The target was the excreted virulence factor EspC (Type VII ESX diderm) from Streptomyces: MPQPDNPAHTDSQTVAQRIEALYGQPLAELEALADVPESTLLAALTGNHSALAFAERNIAFQLERLRELTSPEREIGRFDAGHILDCARRIAESVATRDAYAKSTGAVLGGLRRTTAPDTQPPAPPVSAAPTAATSRTR

The starting design was a minibinder of 73 residues: SEDEEEELIARYLEIMAGAKVARRRDPKTGDPYFALSTADGNFEIKKEAAKVFMELDKKEFEEALAEAEAAEQ

The predicted pose of the binder on its target:
Amino acid sequence: MPQPDNPAHTDSQTVAQRIEALYGQPLAELEALADVPESTLLAALTGNHSALAFAERNIAFQLERLRELTSPEREIGRFDAGHILDCARRIAESVATRDAYAKSTGAVLGGLRRTTAPDTQPPAPPVSAAPTAATSRTR
Amino acid sequence: SEDEEEELIARYLEIMAGAKVARRRDPKTGDPYFALSTADGNFEIKKEAAKVFMELDKKEFEEALAEAEAAEQ
Repeated sequence: MPQPDNPAHTDSQTVAQRIEALYGQPLAELEALADVPESTLLAALTGNHSALAFAERNIAFQLERLRELTSPEREIGRFDAGHILDCARRIAESVATRDAYAKSTGAVLGGLRRTTAPDTQPPAPPVSAAPTAATSRTR
Repeated sequence: SEDEEEELIARYLEIMAGAKVARRRDPKTGDPYFALSTADGNFEIKKEAAKVFMELDKKEFEEALAEAEAAEQ
């Protein structure tokens, strides 16, 4: 059975995990929250993840297309050869896109952190002039 | 200049991340960073990470600036 740490793990899965850690929610829920008309940090991060994931899917699609185009049962004519070159070109473009987005989004997430500001907690009552009943050590 | 670059990055974060932005310095290292107040929470982002973000979104940022300028007439 597949393992959660499969070495073929995608860069988009890594980015997704980092976004989830930053917000403390599953990506599917974050994507629903980011589906607003306003530009937000969450929308930008999930959009970058989507672009990365799309490049990954396109590589897989074009590889499967290439397997079909080079099937042993298929006779290769001039149009088939052109389609093979196009698949290879699209793979190369998608690899470059994937690598650029993975590196750039990783750098962004590495320099981004969530802060928790305790700005509305009621203050604990101060111990206003109450030193211990003894002023320190015995004398 | 560094001030002009940081001002541009802050504007990017305001427009594209929907943030109220404060320019800060790390008290230990002196390194610049930005504090963000957003509808989704409060964040800090290092200047170099924000530059990468801005460059990745460059086309969308330029379009948003053009739209804002058109609205001003």

The site combined a largely nonpolar helical surface, including target L22, Y23, L41 and V108, with a short strand from L112 to R114. The binder's third strand ran alongside that strand, its second helix lay against the target helix spanning Y101 to G111, and its first helix met target L41. All structures and outcomes here were computed rather than measured, so every effect on binding is a prediction.

The first variant combined G41P and K46R in the binder's third strand. G41 had grazed target R114, while K46 had rested against target G111 and shared a backbone hydrogen bond with it. The pair came out far behind the start in the prediction, with no reliable placement on the target. Proline restricts the backbone and lacks an amide hydrogen, so it may have distorted the strand, although its effect could not be separated from that of K46R.

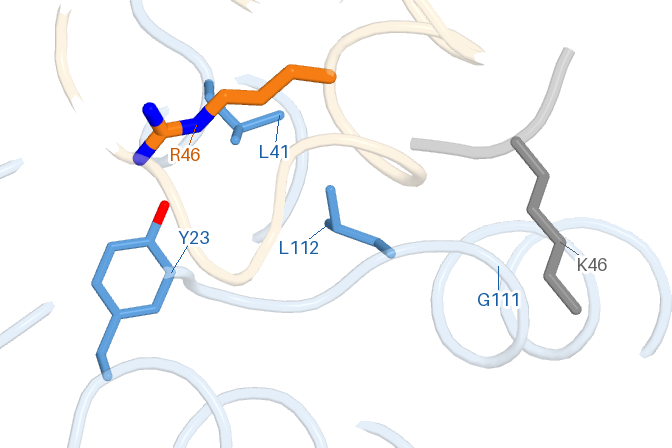
K46R near target Y23, L41, G111 and L112, with the variant laid onto the earlier pose, the old side chain in gray, the new one in orange and target residues in blue. Dashes in these pictures mark polar contacts in a single prediction; the description keeps to bonds found in a majority of the models.

F43E and K46T changed the same strand. Binder F43 had sat among target L22, Y23, L41, L112, R113 and R114, and K46 had paired with target G111. This variant also fell far behind the start, and its position on the target was uncertain. The likeliest cause was the cost of putting a charged carboxylate where an aromatic ring had covered nonpolar side chains, though K46T may have contributed.

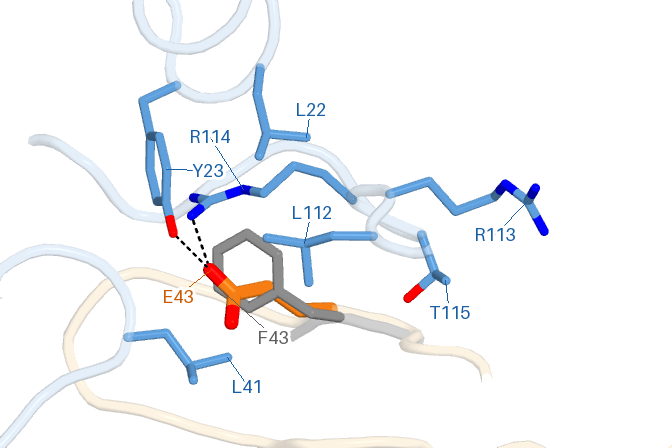
F43E among target L22, Y23, L41 and L112 to T115.

M16L in the binder's first helix was tried with D40L in a loop. M16 had lightly touched target S39 and T40, while D40 had leaned on target L42 and hydrogen-bonded through its backbone to target R114. The prediction put the variant far behind the start and gave no dependable complex. Aspartate often supports turns that leucine suits poorly, so the loop may have lost its shape, but neither change was tested alone.

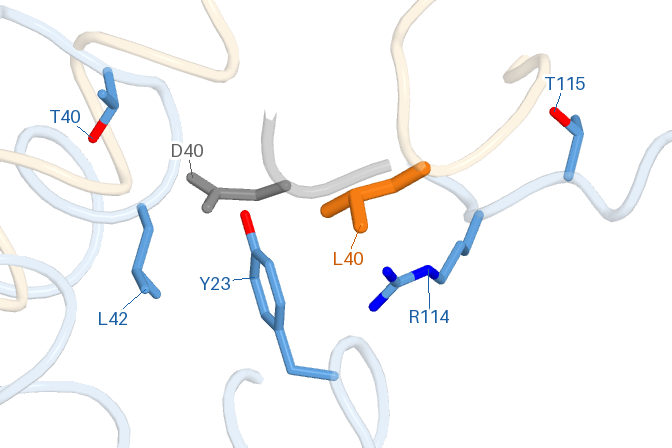
D40L laid onto the earlier pose, with target Y23, T40, L42, R114 and T115.

I45W put a large aromatic side chain in the binder's third strand, where isoleucine had contacted target L112. It came out about level with the start and was not kept. The tryptophan reached target L41 and V108 as well as L112 and hydrogen-bonded to the V108 backbone, while binder N42 picked up target P118. There seemed to be room for a larger residue here, but little reward for filling it.

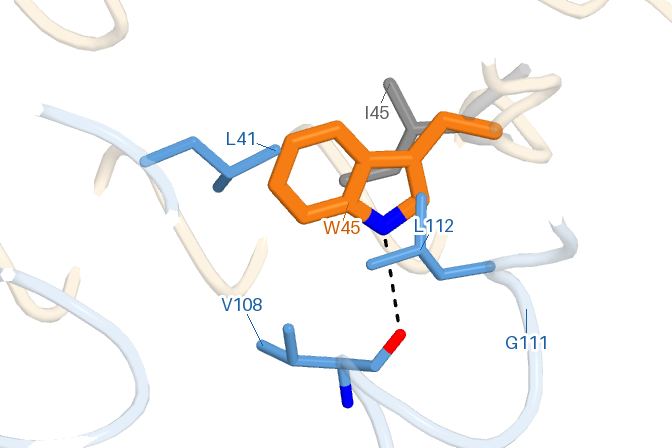
I45W beside target L41, V108, G111 and L112.

In the binder's second helix, F53L replaced a ring that had lain against target L41, A44 and V108. This variant came out far ahead in the prediction and became the running best. The binder shifted, and the leucine retained only the contact with V108. The shift may have seated the interface better as a whole, but the contacts alone did not explain so large a gain.

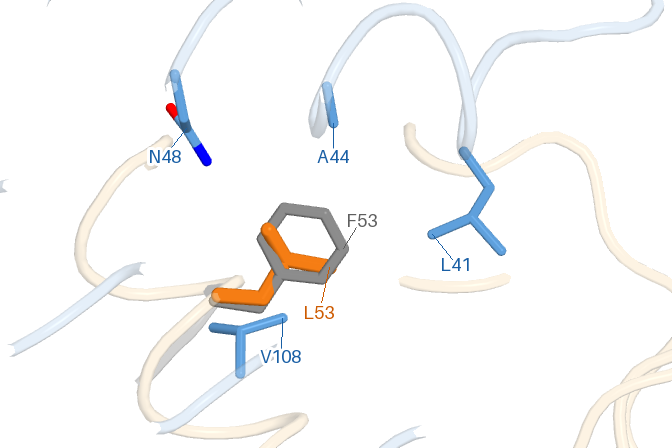
F53L with target L41, A44, N48 and V108, the old binder laid onto the new pose.

On that background, L53W exchanged the leucine touching target V108 for tryptophan. The prediction was about even with the running best, so leucine stayed. In a shifted pose, W53 contacted target L41, A44, L45 and V108, binder I15 gained a backbone hydrogen bond to target S39, and binder D40 engaged target L42. Binder A49 and V52, however, both lost target V108, so gains and losses may have cancelled. Since tryptophan did as well as leucine, size alone could not account for the poorer showing of phenylalanine.

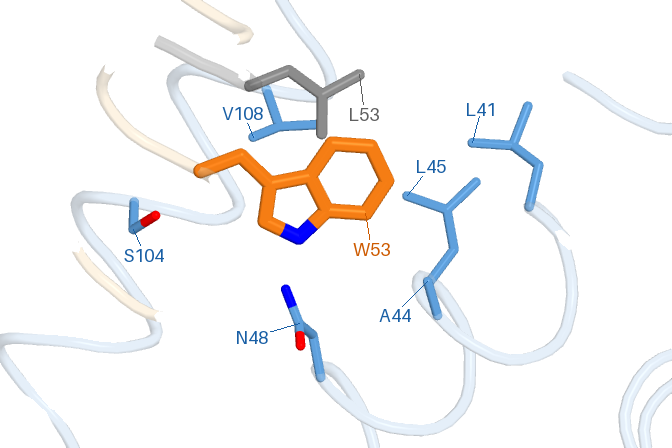
L53W with target L41, A44, L45, N48, S104 and V108.

E14K reversed a charge in the binder's first helix, at a position with no consistent target contact. It landed far behind the running best. The lysine made no consistent contact either, yet the binder adopted a different pose. An altered charge balance within the binder or toward the target was a possible cause, but direct contacts offered no explanation.

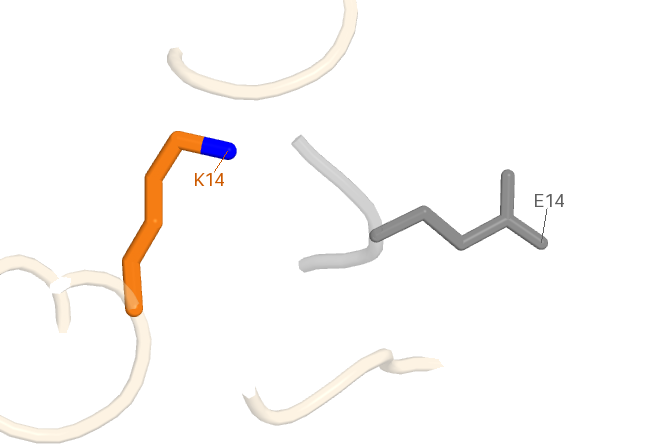
E14K, with the old binder laid onto the new pose and no target residue near enough to draw.

A49F and A64V both enlarged alanines in the binder's second helix. A49 had nestled against target V108 and G111, whereas A64 had no regular partner on the target. Together they came out far behind, and no trustworthy pose emerged. A phenyl ring probably could not fit where the two helices approached so closely, though a cost from A64V could not be excluded.

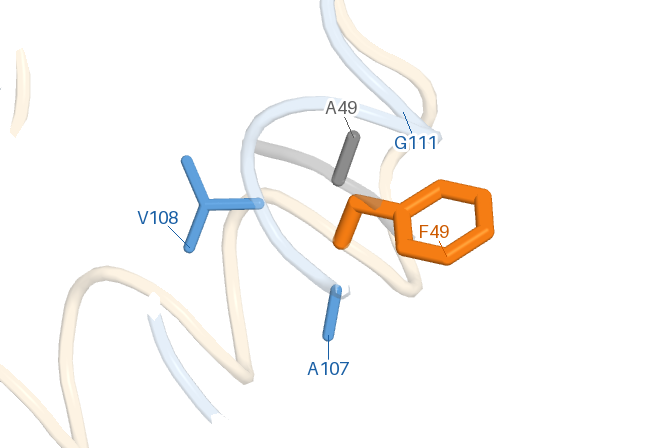
A49F facing target A107, V108 and G111.

A17I altered the binder's first helix where alanine had touched target L41 and formed a backbone hydrogen bond with it. The result was essentially a tie, and alanine was retained. The pose shifted, with isoleucine still against L41 but its backbone now bonded to target T40. Binder D40 also gained hydrogen bonds to target Y23 and the L42 backbone. The interface apparently absorbed the extra bulk by rearranging.

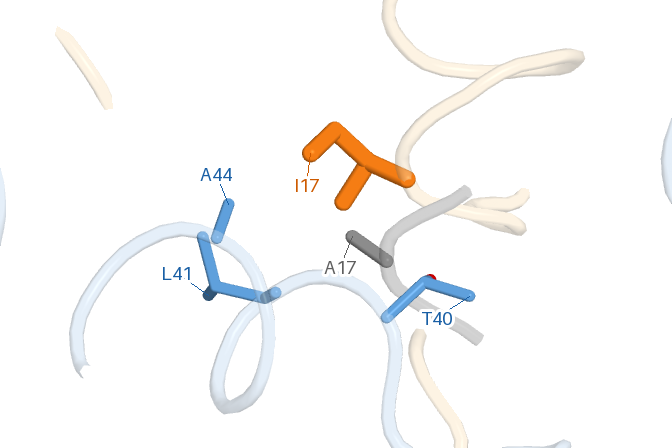
A17I next to target T40, L41 and A44.

E44D shortened an acidic side chain in the binder's third strand by one methylene group. E44 had made both a backbone hydrogen bond and a salt bridge with target R113, and had lain along R113 and T115. Despite keeping the charge, the variant dropped far behind in the prediction and could not be placed reliably. Aspartate has less reach than glutamate and is less suited to strands, and either property might have disturbed the pairing.

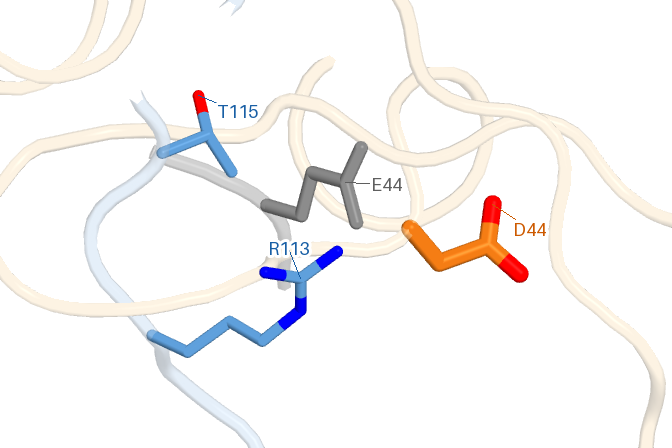
E44D laid onto the earlier pose, beside target R113 and T115.

L36K introduced a charge into the binder's second strand, where leucine had only brushed target L41. The variant finished far behind the running best, without a credible pose. Because the original contact was so slight, the leucine may have mattered mainly as part of the nonpolar packing behind the interface, where a lysine would be costly to bury.

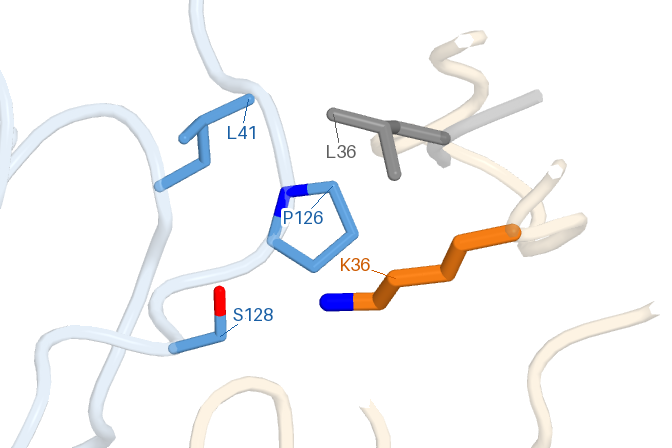
L36K with target L41, P126 and S128.

R24A in the binder's first strand was paired with L56M in its second helix. R24 had made marginal contact with target D119, and L56 had rested on target Y101 and S104. The pair came out ahead in the prediction, and both changes joined F53L in the running best. In a shifted pose, A24 had no lasting target contact, while M56 kept Y101 and S104 and also reached target N48. The longer, more flexible methionine was a plausible source of the gain, but the credit could not be divided between the two changes.

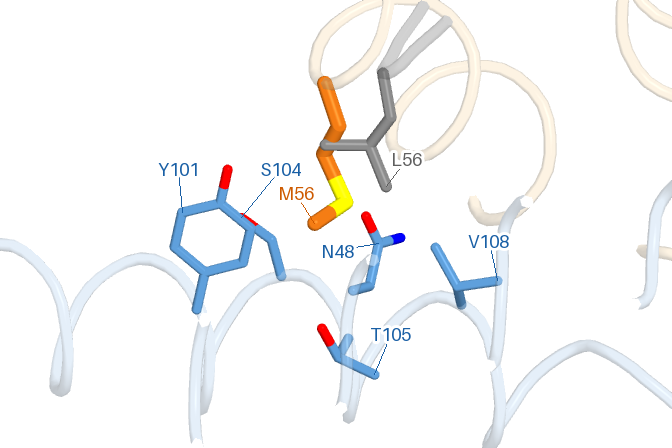
L56M among target N48, Y101, S104, T105 and V108.

I45L moved the branch point of the binder side chain that lay against target L112. This variant came out neither ahead of nor behind the new running best, which stayed in place. Leucine made the same contact, suggesting that the particular shape of isoleucine was not required.

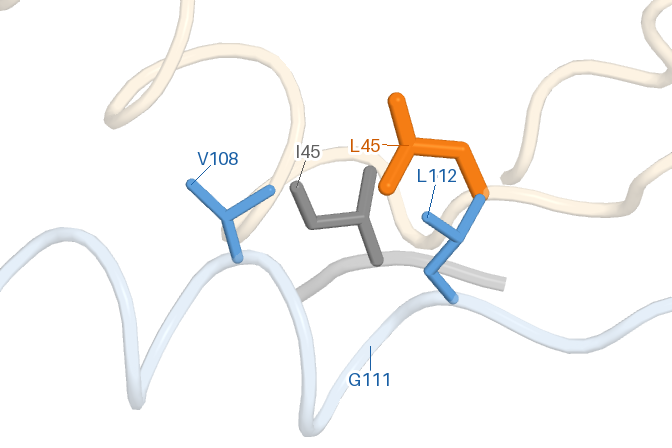
I45L near target V108, G111 and L112.

I45M replaced the same isoleucine, next to target L112, with an unbranched side chain. Again the prediction was about level, and the change was not carried forward. Methionine also touched L112. Taken with the tryptophan and leucine variants, this suggested that binder position 45 accepted a broad range of nonpolar shapes.

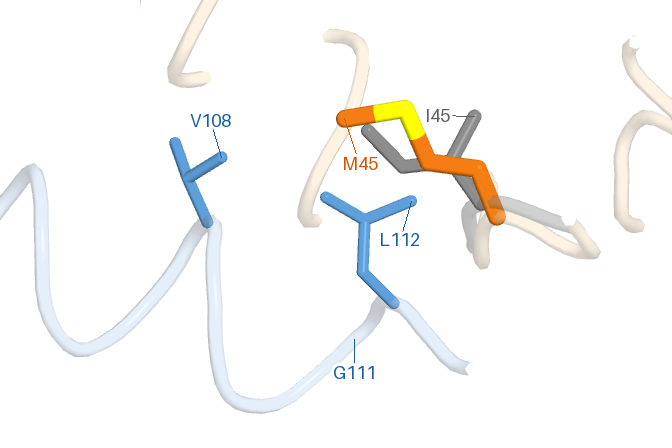
I45M near target V108, G111 and L112.

N42A removed the side-chain amide from a binder strand residue that had hydrogen-bonded to target T115 through its backbone. The variant kept pace with the running best without replacing it. Alanine preserved the same bonds, so the main chain appeared to do the work at this position.

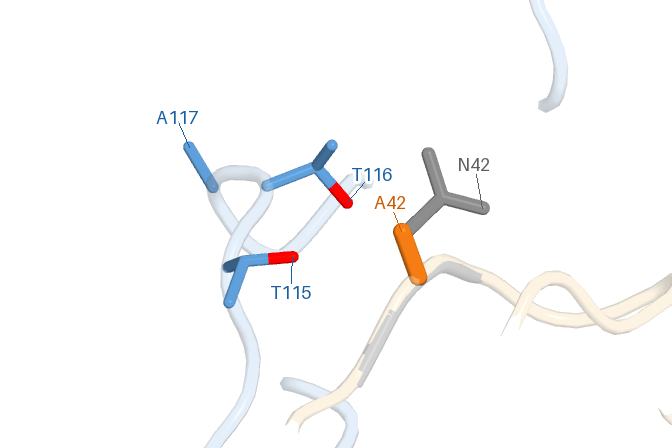
N42A alongside target T115, T116 and A117.

A17M and F43D changed two binder residues that had both touched target L41. A17 had also bonded to its backbone, and F43 had contacted target L22, Y23 and L112 to R114. The prediction left this variant far behind, with no well-defined complex. As with F43E, an acid in the ring's largely nonpolar surroundings was the probable cause, although in both variants a second change clouded the attribution.

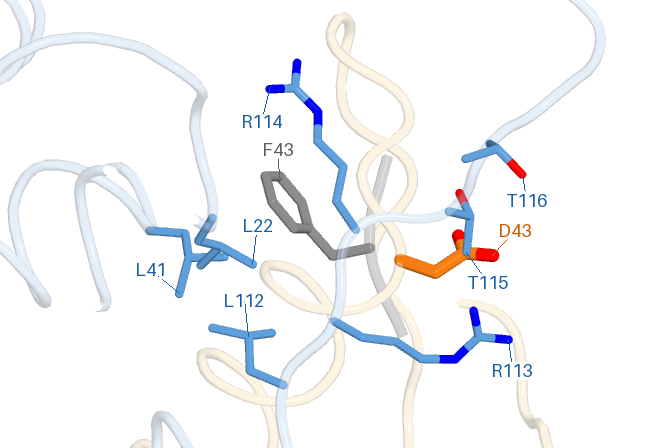
F43D laid onto the earlier pose, with target L22, L41 and L112 to T116.

L36M and E44Q were made together in the binder's second and third strands. L36 had been in faint contact with target L41, while E44 had touched target T115 and held target R113 by backbone pairing and a salt bridge. The variant came out about even, and neither change was kept. In a shifted pose, M36 skimmed target L41 and L112, and Q44 preserved the pairing and packing, with a hydrogen bond to R113 in place of the salt bridge. Set beside E44D and L36K, this suggested that length mattered more than charge at position 44, and that nonpolar character mattered at position 36.

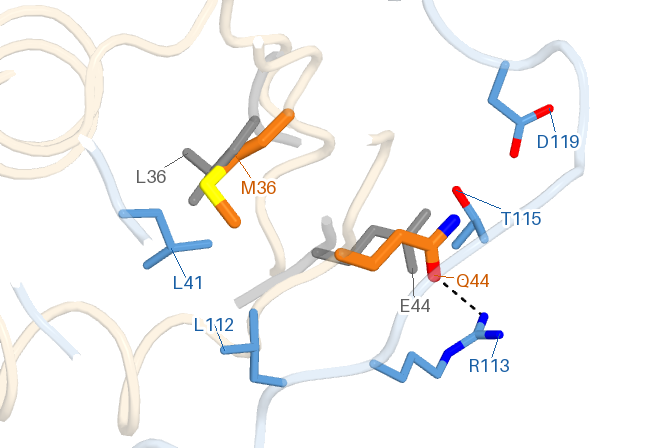
E44Q and L36M with target L41, L112, R113, T115 and D119.

A17L and M56Q changed the binder's first and second helices. A17 had touched target L41 and bonded to its backbone, and M56 had lain against target N48, Y101 and S104. This pair came out behind in the prediction and was not kept. L17 contacted target T40 and L41 but lacked the backbone bond. Q56 traded its packing for hydrogen bonds to N48 and S104, and binder E60 gained one to Y101. The new polar contacts may have been poor compensation for what was lost, though either change could have been responsible.

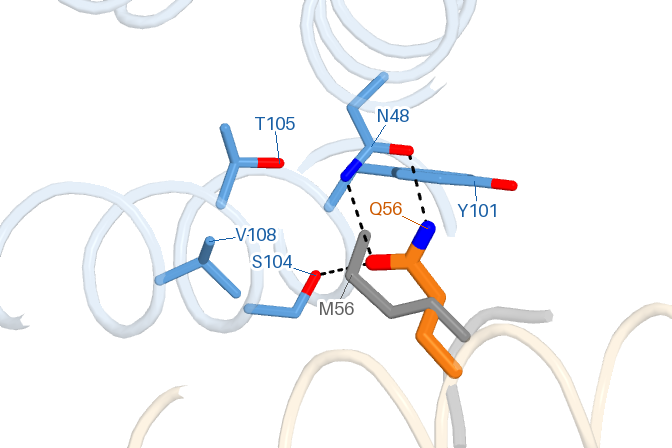
M56Q among target N48, Y101, S104, T105 and V108.

The best design overall carried R24A, F53L and L56M, and came out far ahead of the start with a confidently predicted interface: SEDEEEELIARYLEIMAGAKVARARDPKTGDPYFALSTADGNFEIKKEAAKVLMEMDKKEFEEALAEAEAAEQ

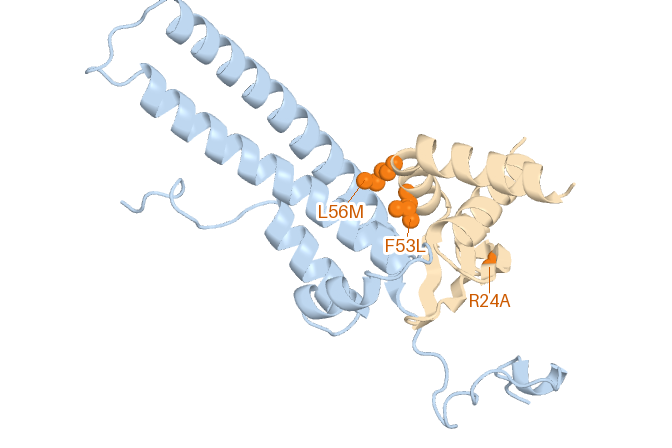
The whole final complex, with the target in pale blue, the binder in pale orange and the side chains that differ from the start as orange spheres.

The predictions favored a binder that paired its third strand with the target, using the backbones of binder N42, E44 and K46 to meet target T115, R113 and G111. Binder F43 supplied an aromatic ring to the patch around target L22, Y23, L41 and L112. Binder position 44 suited glutamate or the similarly long glutamine, position 42 accepted alanine, and position 45 took every nonpolar residue tried. On the second helix, the favored arrangement put small A49 and nonpolar V52 against target V108, leucine or tryptophan rather than phenylalanine at position 53, and methionine at position 56, a preference seen alongside R24A. On the first helix, alanine or isoleucine at position 17 served against target L41.

The clearest binder changes to avoid were aspartate at position 44 and lysine at position 14 or 36. On the less direct evidence of paired changes, the predictions also disfavored an acid at 43, proline at 41, leucine at 40, a bulky ring at 49 and glutamine at 56.